The target was a phage tail protein, or possibly one domain of it.

Target sequence: MNCSENYYELIGSIEAYPDDAVTFSRPFNIEKKSDKPDFSVSGDRKISIQMKPKSGSLKESAETSVAGDSYEVTVSWEVEMVTQETYLQLETLKNSTNHLIVRTFGDGEMFVRAVSDGYEFQYEEDDGVISCTLTIRNVTGAQRVV

Starting minibinder: SLSPSDRNFLKEAIRVAKAFYEQREEPGEDDEDRREMLIMLLRYGLEKLEDDEDDEELKEEGRELIEMLEA

Here is the predicted structure of the unmutated complex.
């Protein structure tokens, strides 16, 4: 028997971390939903996502079954000031698997752990605005950092 | 004069373009719009380093990647 849950939150900032640029200081604990991430980033490869103010949102769909929990986290935002740096950022997001730190307008901070076969990034430009959608399917969802 | 961000731009453009090139199923059967964009990013990065005498290996890597993508 499968059960679905949905969660939605407006977000204020997103940082992305390419998987090949991070080293976790300890094993990822899949059993702790709110575990604080403890990793280092090589070089200057943290991606501070440029986004139009108030355009960012996070949605999480959770499915519980006898096989366990699975999650789909979708982060969406828009970009209006398009430069070569903008396109490089978008192509980096498309051509690498990236973990996310997502912050709400309050004090909320969430960590989303990515794996390559559950990671999808798409962007589409229309009338000078780029709409971005990043989807991560994993077994931990968006883990609130305490 | 060179800023660290100009060197990092080209390094990242090279990294992304290599990933794109390696993920191609067949030569000439890739997304033309994305390929042209990656070439543009590489050329932009090379232009920013035009007067830089210290990064010739990096610049040659960028030039070679453009040739591979255009082939």
């Amino acid at each position: 028997m499968n059960c679905s849950e949905n969660y939605y939150e407006l977000i204020g900032s997103i940082e992305a971390y390419p998987d090949d640029a991070v080293t976790f200081s300890r094993p990822f604990n899949i059993e702790k939903k709110s575990d604080k991430p403890d990793f280092s980033v090589s070089g200057d490869r943290k991606i501070s996502i440029q986004m139009k103010p108030k355009s960012g949102s996070l949605k999480e769909s959770a499915e519980t079954s006898v096989a366990g929990d699975s999650y789909e986290v979708t982060v969406s935002w828009e970009v209006e000031m398009v430069t070569q740096e903008t396109y490089l950022q978008l192509e980096t997001l498309k051509n690498s698997t990236n973990h996310l730190i997502v912050r709400t307008f309050g004090d909320g901070e969430m960590f989303v752990r990515a794996v390559s076969d559950g990671y999808e990034f798409q962007y589409e430009e229309d009338d000078g605005v780029i709409s971005c959608t990043l989807t991560i399917r994993n077994v931990t969802g968006a883990q609130r950092v305490v | 004069s060179l800023s660290p961000s100009d060197r990092n731009f080209l390094k990242e453009a090279i990294r992304v373009a290599k990933a794109f090139y390696e993920q191609r199923e067949e030569p000439g059967e890739d997304d033309e719009d994305r390929r042209e964009m990656l070439i543009m990013l590489l050329r932009y990065g090379l232009e920013k380093l035009e007067d830089d005498e210290d990064d010739e290996e990096l610049k040659e890597e960028g030039r070679e990647l453009i040739e591979m993508l255009e082939a």

Every structure and binding outcome here was computed, not measured.

## Candidate 1: R15Y+D31K

The binder's Arg15, on helix 1, lay against the target's Arg45 despite their like charges, while Asp31 sat in a loop off the interface. Predicted affinity went down, and the starting design remained the baseline. Neither new residue held a contact with the target, so the arginine's packing may have been worth more than the repulsion cost.

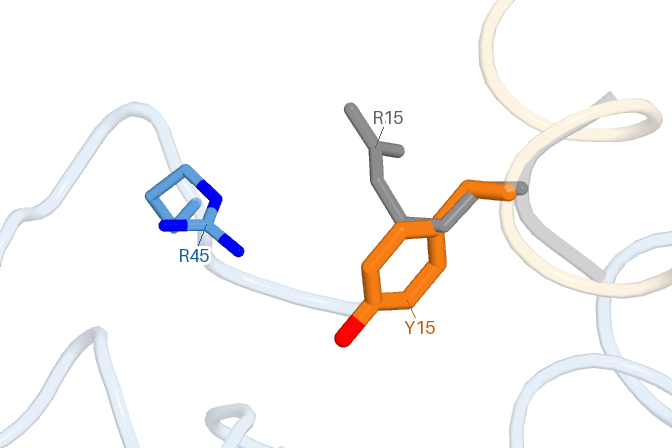
R15Y beside the target's Arg45, with the old side chain gray, the new one orange and target residues blue. In every panel, a dashed line is a polar contact in that particular model; only those that persist from model to model count as bonds in the text.

## Candidate 2: N8R+Q23R

On binder helix 1, Asn8 grazed the target's Asp44 and Gln23 grazed its Asn95. The variant looked like a better binder in the prediction and became the baseline. Arg8 formed a salt bridge with Asp44 and hydrogen-bonded to its backbone, while Arg23 only brushed the target's Lys94 and Asn95. The new charge pair was a plausible contributor, though neither mutation was tried alone.

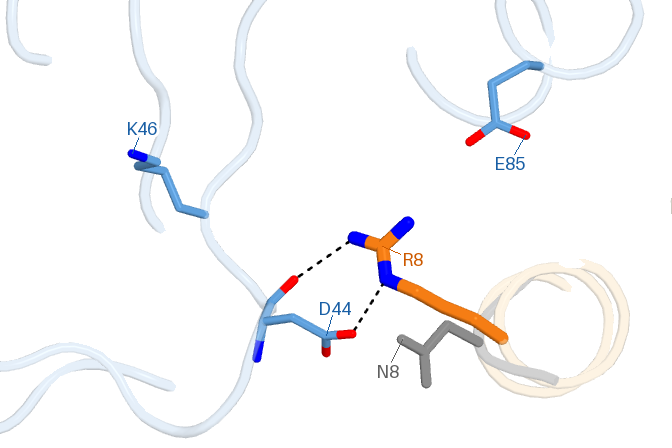
N8R with the target's Asp44, Lys46 and Glu85.

## Candidate 3: F20Y+R34E

The binder's Phe20 rested on the target's Asn95. Its Arg34, on helix 2, formed a salt bridge with the target's Glu91, lay against Lys94 and hydrogen-bonded to Tyr123. The model had this variant binding better, and both mutations were carried forward. Tyr20 hardly reached Asn95, but Glu34 hydrogen-bonded to it and formed a salt bridge with Lys94. Pairing with the lysine may have outweighed the like charge of neighboring Glu91.

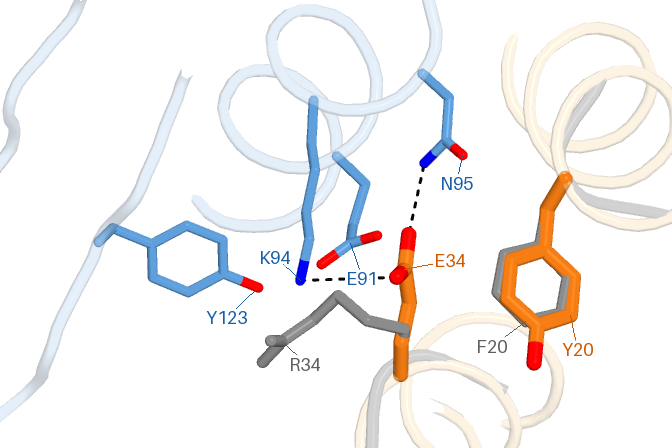
R34E and F20Y with the target's Glu91, Lys94, Asn95 and Tyr123.

## Candidate 4: E12N+E57D

The binder's Glu12 lay against the target's Leu88 and hydrogen-bonded to Thr92, whereas Glu57, on helix 3, was off the interface. Predicted binding worsened sharply, so the baseline stood. Asn12 kept the Leu88 contact but not the hydrogen bond, and the binder's Arg15 and Leu41 lost their respective contacts with the target's Arg45 and Glu91. Asp57 touched no target residue, making the loss of an acid near Arg45 the likelier cause.

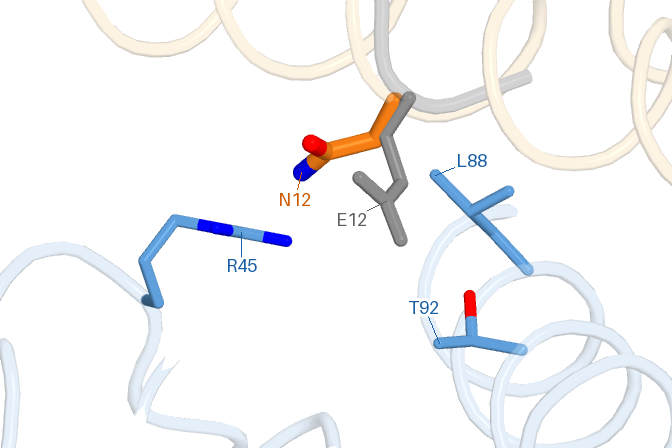
E12N with the target's Arg45, Leu88 and Thr92.

## Candidate 5: E12A+V16A

This candidate trimmed both the binder's Glu12, which met the target's Leu88 and Thr92, and Val16, which nestled against Glu91, Thr92 and Asn95. Predicted affinity fell steeply, and the pair was dropped. The variant could not be placed reliably on the target. Two alanines probably left too little side chain along the middle of helix 1.

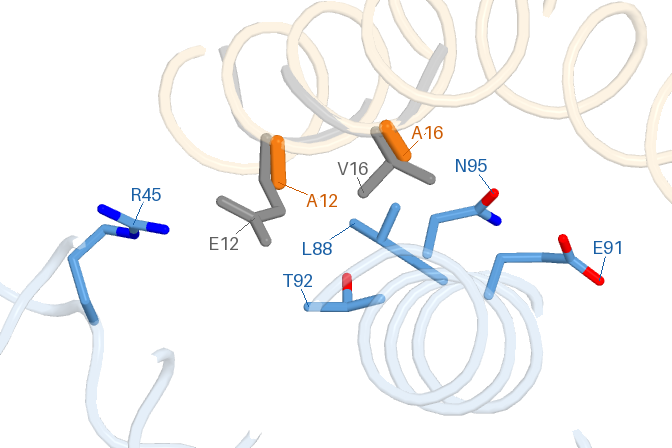
V16A and E12A laid onto the earlier design's pose, with the target's Arg45, Leu88, Glu91, Thr92 and Asn95.

## Candidate 6: R8N+R23K

In the baseline's model, the binder's Arg8 now only skimmed the target's Asp44, and Arg23 hydrogen-bonded to Asn95. The variant looked neither better nor worse in the prediction, and the baseline was kept. Asn8 made no lasting contact, and Lys23 just brushed the target's Lys94 and Asn95. Neither arginine seemed essential here, which cautioned against giving the Asp44 salt bridge too much credit.

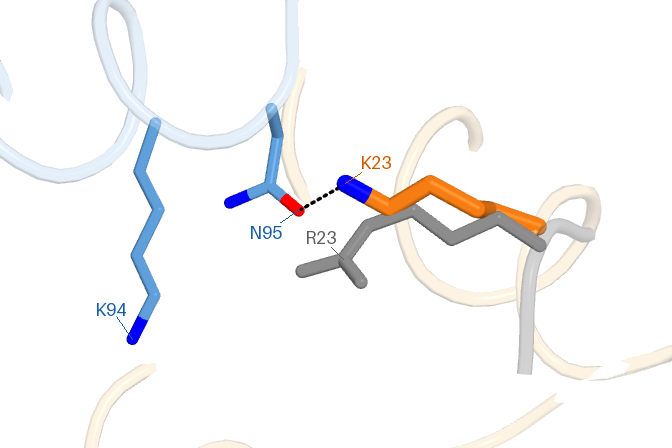
R23K with the target's Lys94 and Asn95.

## Candidate 7: M37L+L65V

The binder's Met37, on helix 2, lay across the target's Tyr87 and Glu91, while Leu65 on helix 3 was away from the interface. This variant was predicted to bind better and became the baseline. Leu37 kept the same partners, Val65 had none, and the binder's Leu41 lost touch with Glu91. The contacts did not explain the gain, though leucine may fill the site with less flexibility to lose than methionine.

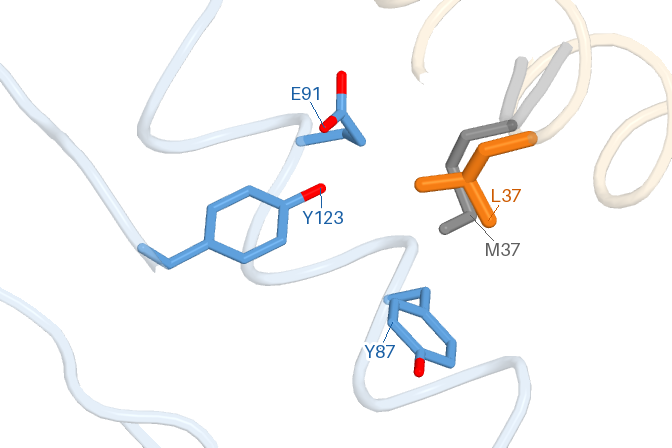
M37L with the target's Tyr87, Glu91 and Tyr123.

## Candidate 8: A13F+V16T

The binder's Ala13 lay just within reach of the target's Leu88, and Val16 sat against Glu91, Thr92 and Asn95. Computed binding worsened greatly, and neither mutation was kept. No dependable bound arrangement emerged. Phenylalanine may have crowded a tight spot, or threonine's hydroxyl may have suited the site poorly in place of valine's methyl group.

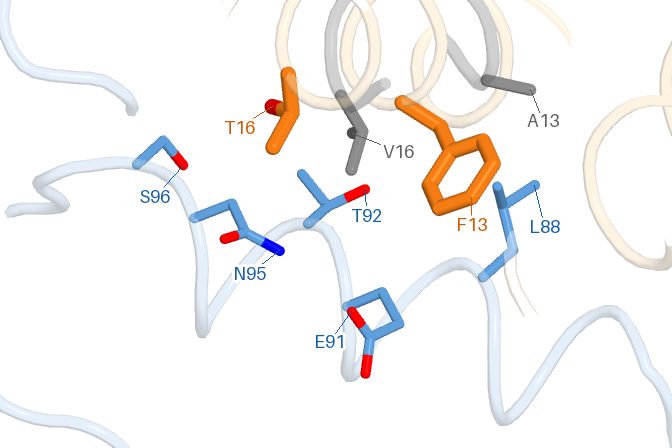
V16T and A13F with the target's Leu88, Glu91, Thr92, Asn95 and Ser96.

## Candidate 9: R15Y+A19S

The binder's Arg15 leaned on the target's Arg45, and Ala19 on its Asn95. Predicted affinity dropped, leaving the baseline unchanged. Ser19 preserved the Asn95 contact, but Tyr15 again failed to engage, and the salt bridge from the binder's Arg8 to the target's Asp44, present in this baseline, disappeared. A second decline with R15Y suggested that tyrosine was a poor substitute here.

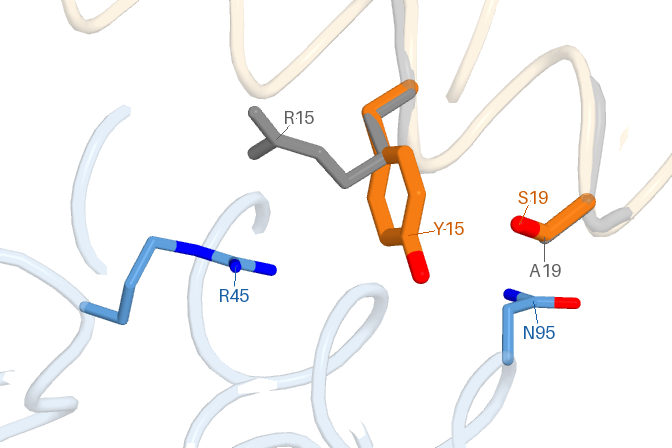
A19S and R15Y with the target's Arg45 and Asn95.

## Candidate 10: E12D+Y20A

The binder's Glu12 contacted the target's Leu88 and hydrogen-bonded to Thr92, while Tyr20 only grazed Asn95. In the prediction the variant looked about as good as the baseline, which stayed. Asp12 still reached Leu88 but lost the hydrogen bond, and Ala20 remained marginal. Asn12 had lost the same bond and fared far worse, so negative charge probably mattered more than that bond. The ring at position 20 appeared dispensable.

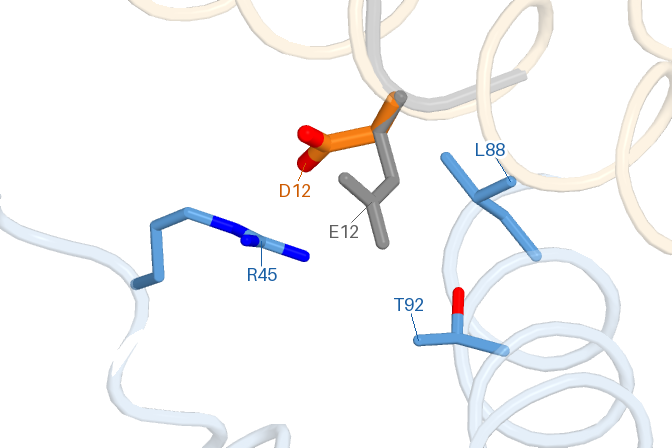
E12D with the target's Arg45, Leu88 and Thr92.

## Candidate 11: E12L+A19N

The binder's Glu12, against the target's Leu88 and Thr92, was changed together with Ala19, against Asn95. The variant was modelled as binding worse and was set aside. Leu12 retained only the Leu88 contact, while Asn19 added a hydrogen bond to the Asn95 backbone. The binder's Arg8 lost its bridge to the target's Asp44, and Arg15 left Arg45. Hydrophobic contact apparently could not replace the acid at position 12.

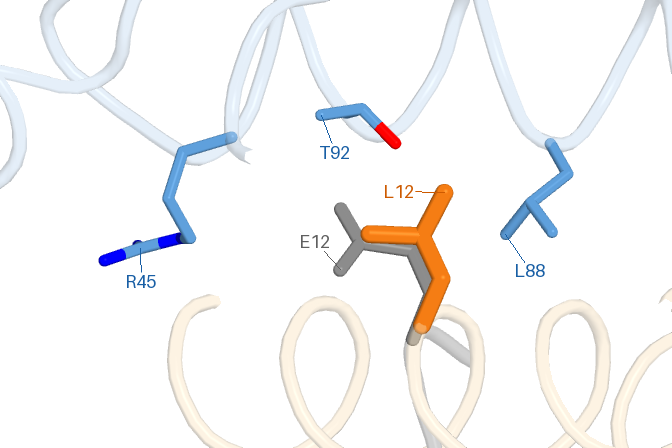
E12L with the target's Arg45, Leu88 and Thr92.

## Candidate 12: F9Y+R15D

The binder's Phe9 covered the target's Gln84, Glu85 and Leu88, and Arg15 met Arg45. Predicted binding weakened, so the baseline held. Tyr9 kept the same partners, but Asp15 never paired with Arg45 despite its opposite charge, perhaps being too short. The binder's Val16 picked up Leu88, while Glu12 lost Leu88 and Thr92 and Arg8 lost its salt bridge. Either mutation could have unsettled helix 1.

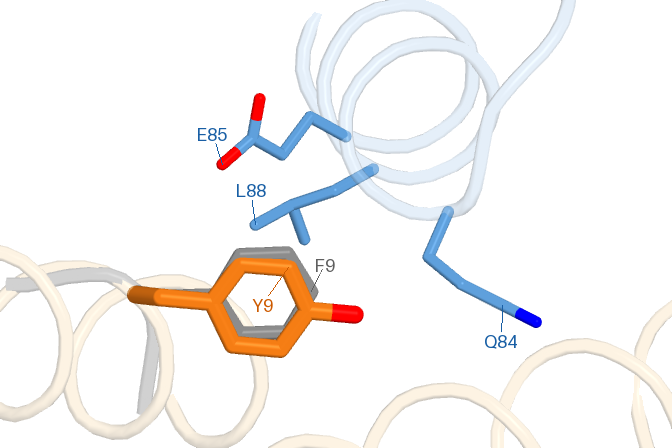
F9Y with the target's Gln84, Glu85 and Leu88.

## Candidate 13: Y20H+L38A

The binder's Tyr20 skimmed the target's Asn95, and Leu38 on helix 2 pressed against Glu91. Predicted affinity went down a long way, and the pair was discarded. His20 stayed peripheral, but Ala38 no longer reached the target. The binder's Val16 and Glu34 also lost contacts with Asn95, and Glu34 left Glu91. Since position 20 had tolerated alanine, the missing leucine was the likelier cause, perhaps because it supported its neighbors.

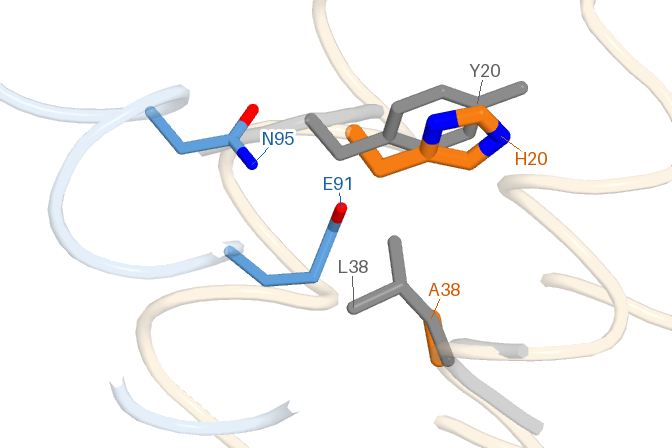
Y20H and L38A with the target's Glu91 and Asn95.

## Candidate 14: R23V+L37I

The binder's Arg23 hydrogen-bonded to the target's Asn95 near the like charge of Lys94, and Leu37 sat on Tyr87 and Glu91. The variant looked like a weaker binder in the model and was not kept. Val23 fell short of the target, while Ile37 kept leucine's partners. The lost hydrogen bond was an incomplete explanation, since Lys23 had done without it. Isoleucine, branched next to the backbone, may have fitted the helix or the site less well.

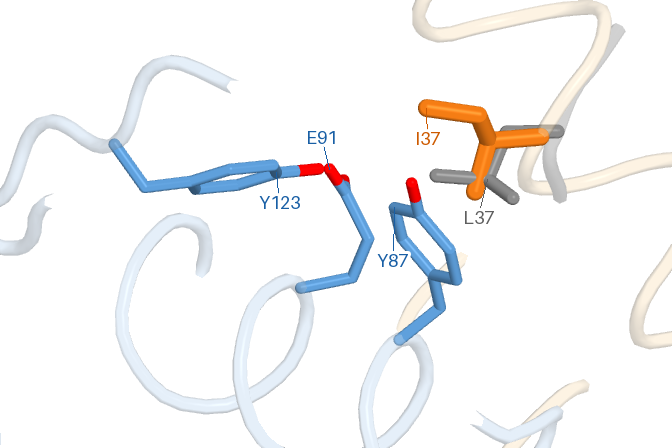
L37I with the target's Tyr87, Glu91 and Tyr123.

## Candidate 15: R8N+E34R

The binder's Arg8 formed a salt bridge with the target's Asp44, and Glu34 paired with Lys94, touched Glu91 and hydrogen-bonded to Asn95. With both reverted, the design was predicted to bind worse, and the baseline remained. Asn8 hydrogen-bonded to Asp44. Arg34 kept the Asn95 bond and bridged to Glu91, but put positive charge beside Lys94. R8N had been tolerated earlier, so this pointed tentatively to a preference for an acid at position 34.

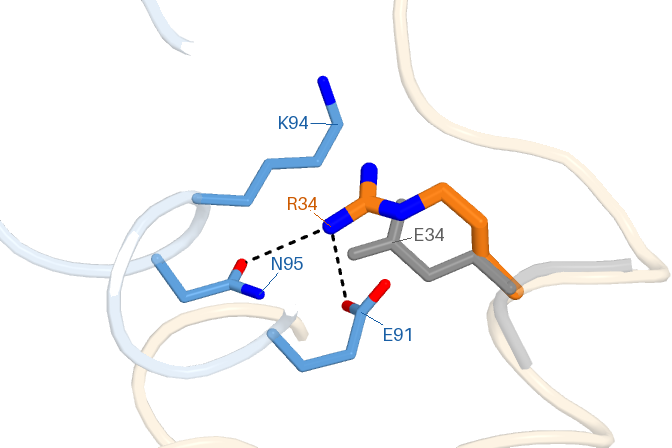
E34R with the target's Glu91, Lys94 and Asn95.

## Candidate 16: L37V+Y44L

On binder helix 2, Leu37 contacted the target's Tyr87 and Glu91, and Tyr44 rested on Gln84. Computed binding deteriorated badly, and neither mutation was retained. Val37 reached only Tyr87, while Leu44 still met Gln84. On helix 1, Arg8 lost its bridge to the target's Asp44 and Arg15 left Arg45. Shrinking both side chains may have loosened the seating of the whole binder.

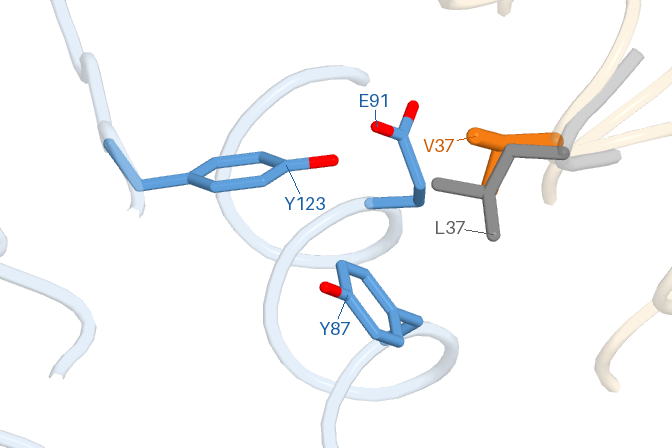
L37V with the target's Tyr87, Glu91 and Tyr123.

## Candidate 17: F9A+E34K

The binder's Phe9 lay over the target's Gln84, Glu85 and Leu88, and Glu34 engaged Glu91, Lys94 and Asn95. Predicted affinity plunged, and the baseline stood. The modelling gave no trustworthy complex. Removing a broad aromatic contact and placing a positive charge beside Lys94 could each have contributed.

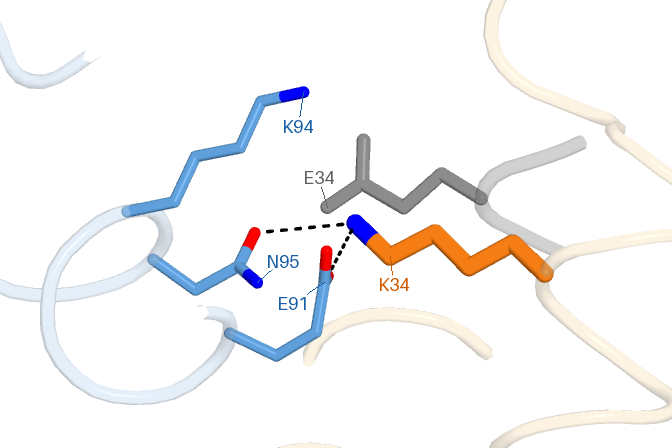
E34K with the target's Glu91, Lys94 and Asn95.

## The best design

Candidate 7 was the best overall, carrying N8R+F20Y+Q23R+R34E+M37L+L65V. It was predicted to bind far better than the start, with a confidently modelled interface.

Final sequence: SLSPSDRRFLKEAIRVAKAYYERREEPGEDDEDERELLIMLLRYGLEKLEDDEDDEELKEEGREVIEMLEA

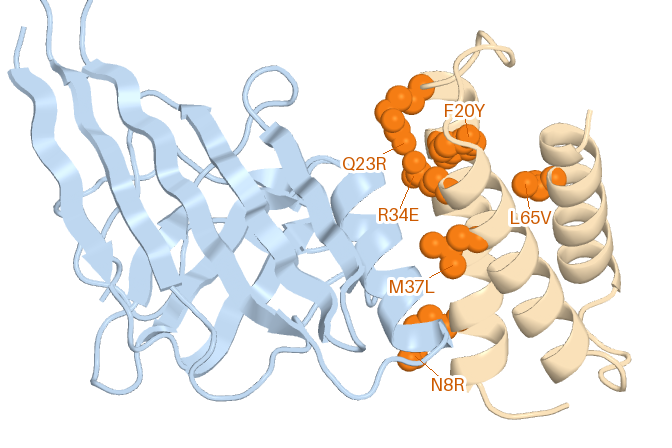
The whole final complex, with the target pale blue, the binder pale orange and side chains that differ from the start as orange spheres.

## What the target wanted

The predictions favored two binder helices laid against the target's helical surface from Gln84 to Asn95, although paired mutations left each position's role an inference. The packing came from the binder's Phe9, Val16, Leu37, Leu38, Leu41 and Tyr44, of which Leu41 was never varied. The better designs had an aromatic ring at 9, valine at 16, leucines at 37 and 38, and small residues at 13 and 19.

Around that core, the predictions favored an acid at binder position 12, near the target's Arg45 and Thr92, glutamate at 34 facing Lys94, and arginine at 15 despite its like-charged neighbor. Arginines at 8 and 23 made polar contacts at the rim but seemed less critical, and position 20 appeared permissive.

The changes to avoid, by these predictions, were shrinking the core side chains, adding bulk at 13 or polarity at 16, putting isoleucine or valine at 37, removing the charge at 12, replacing Arg15 with tyrosine or aspartate, and making position 34 positive.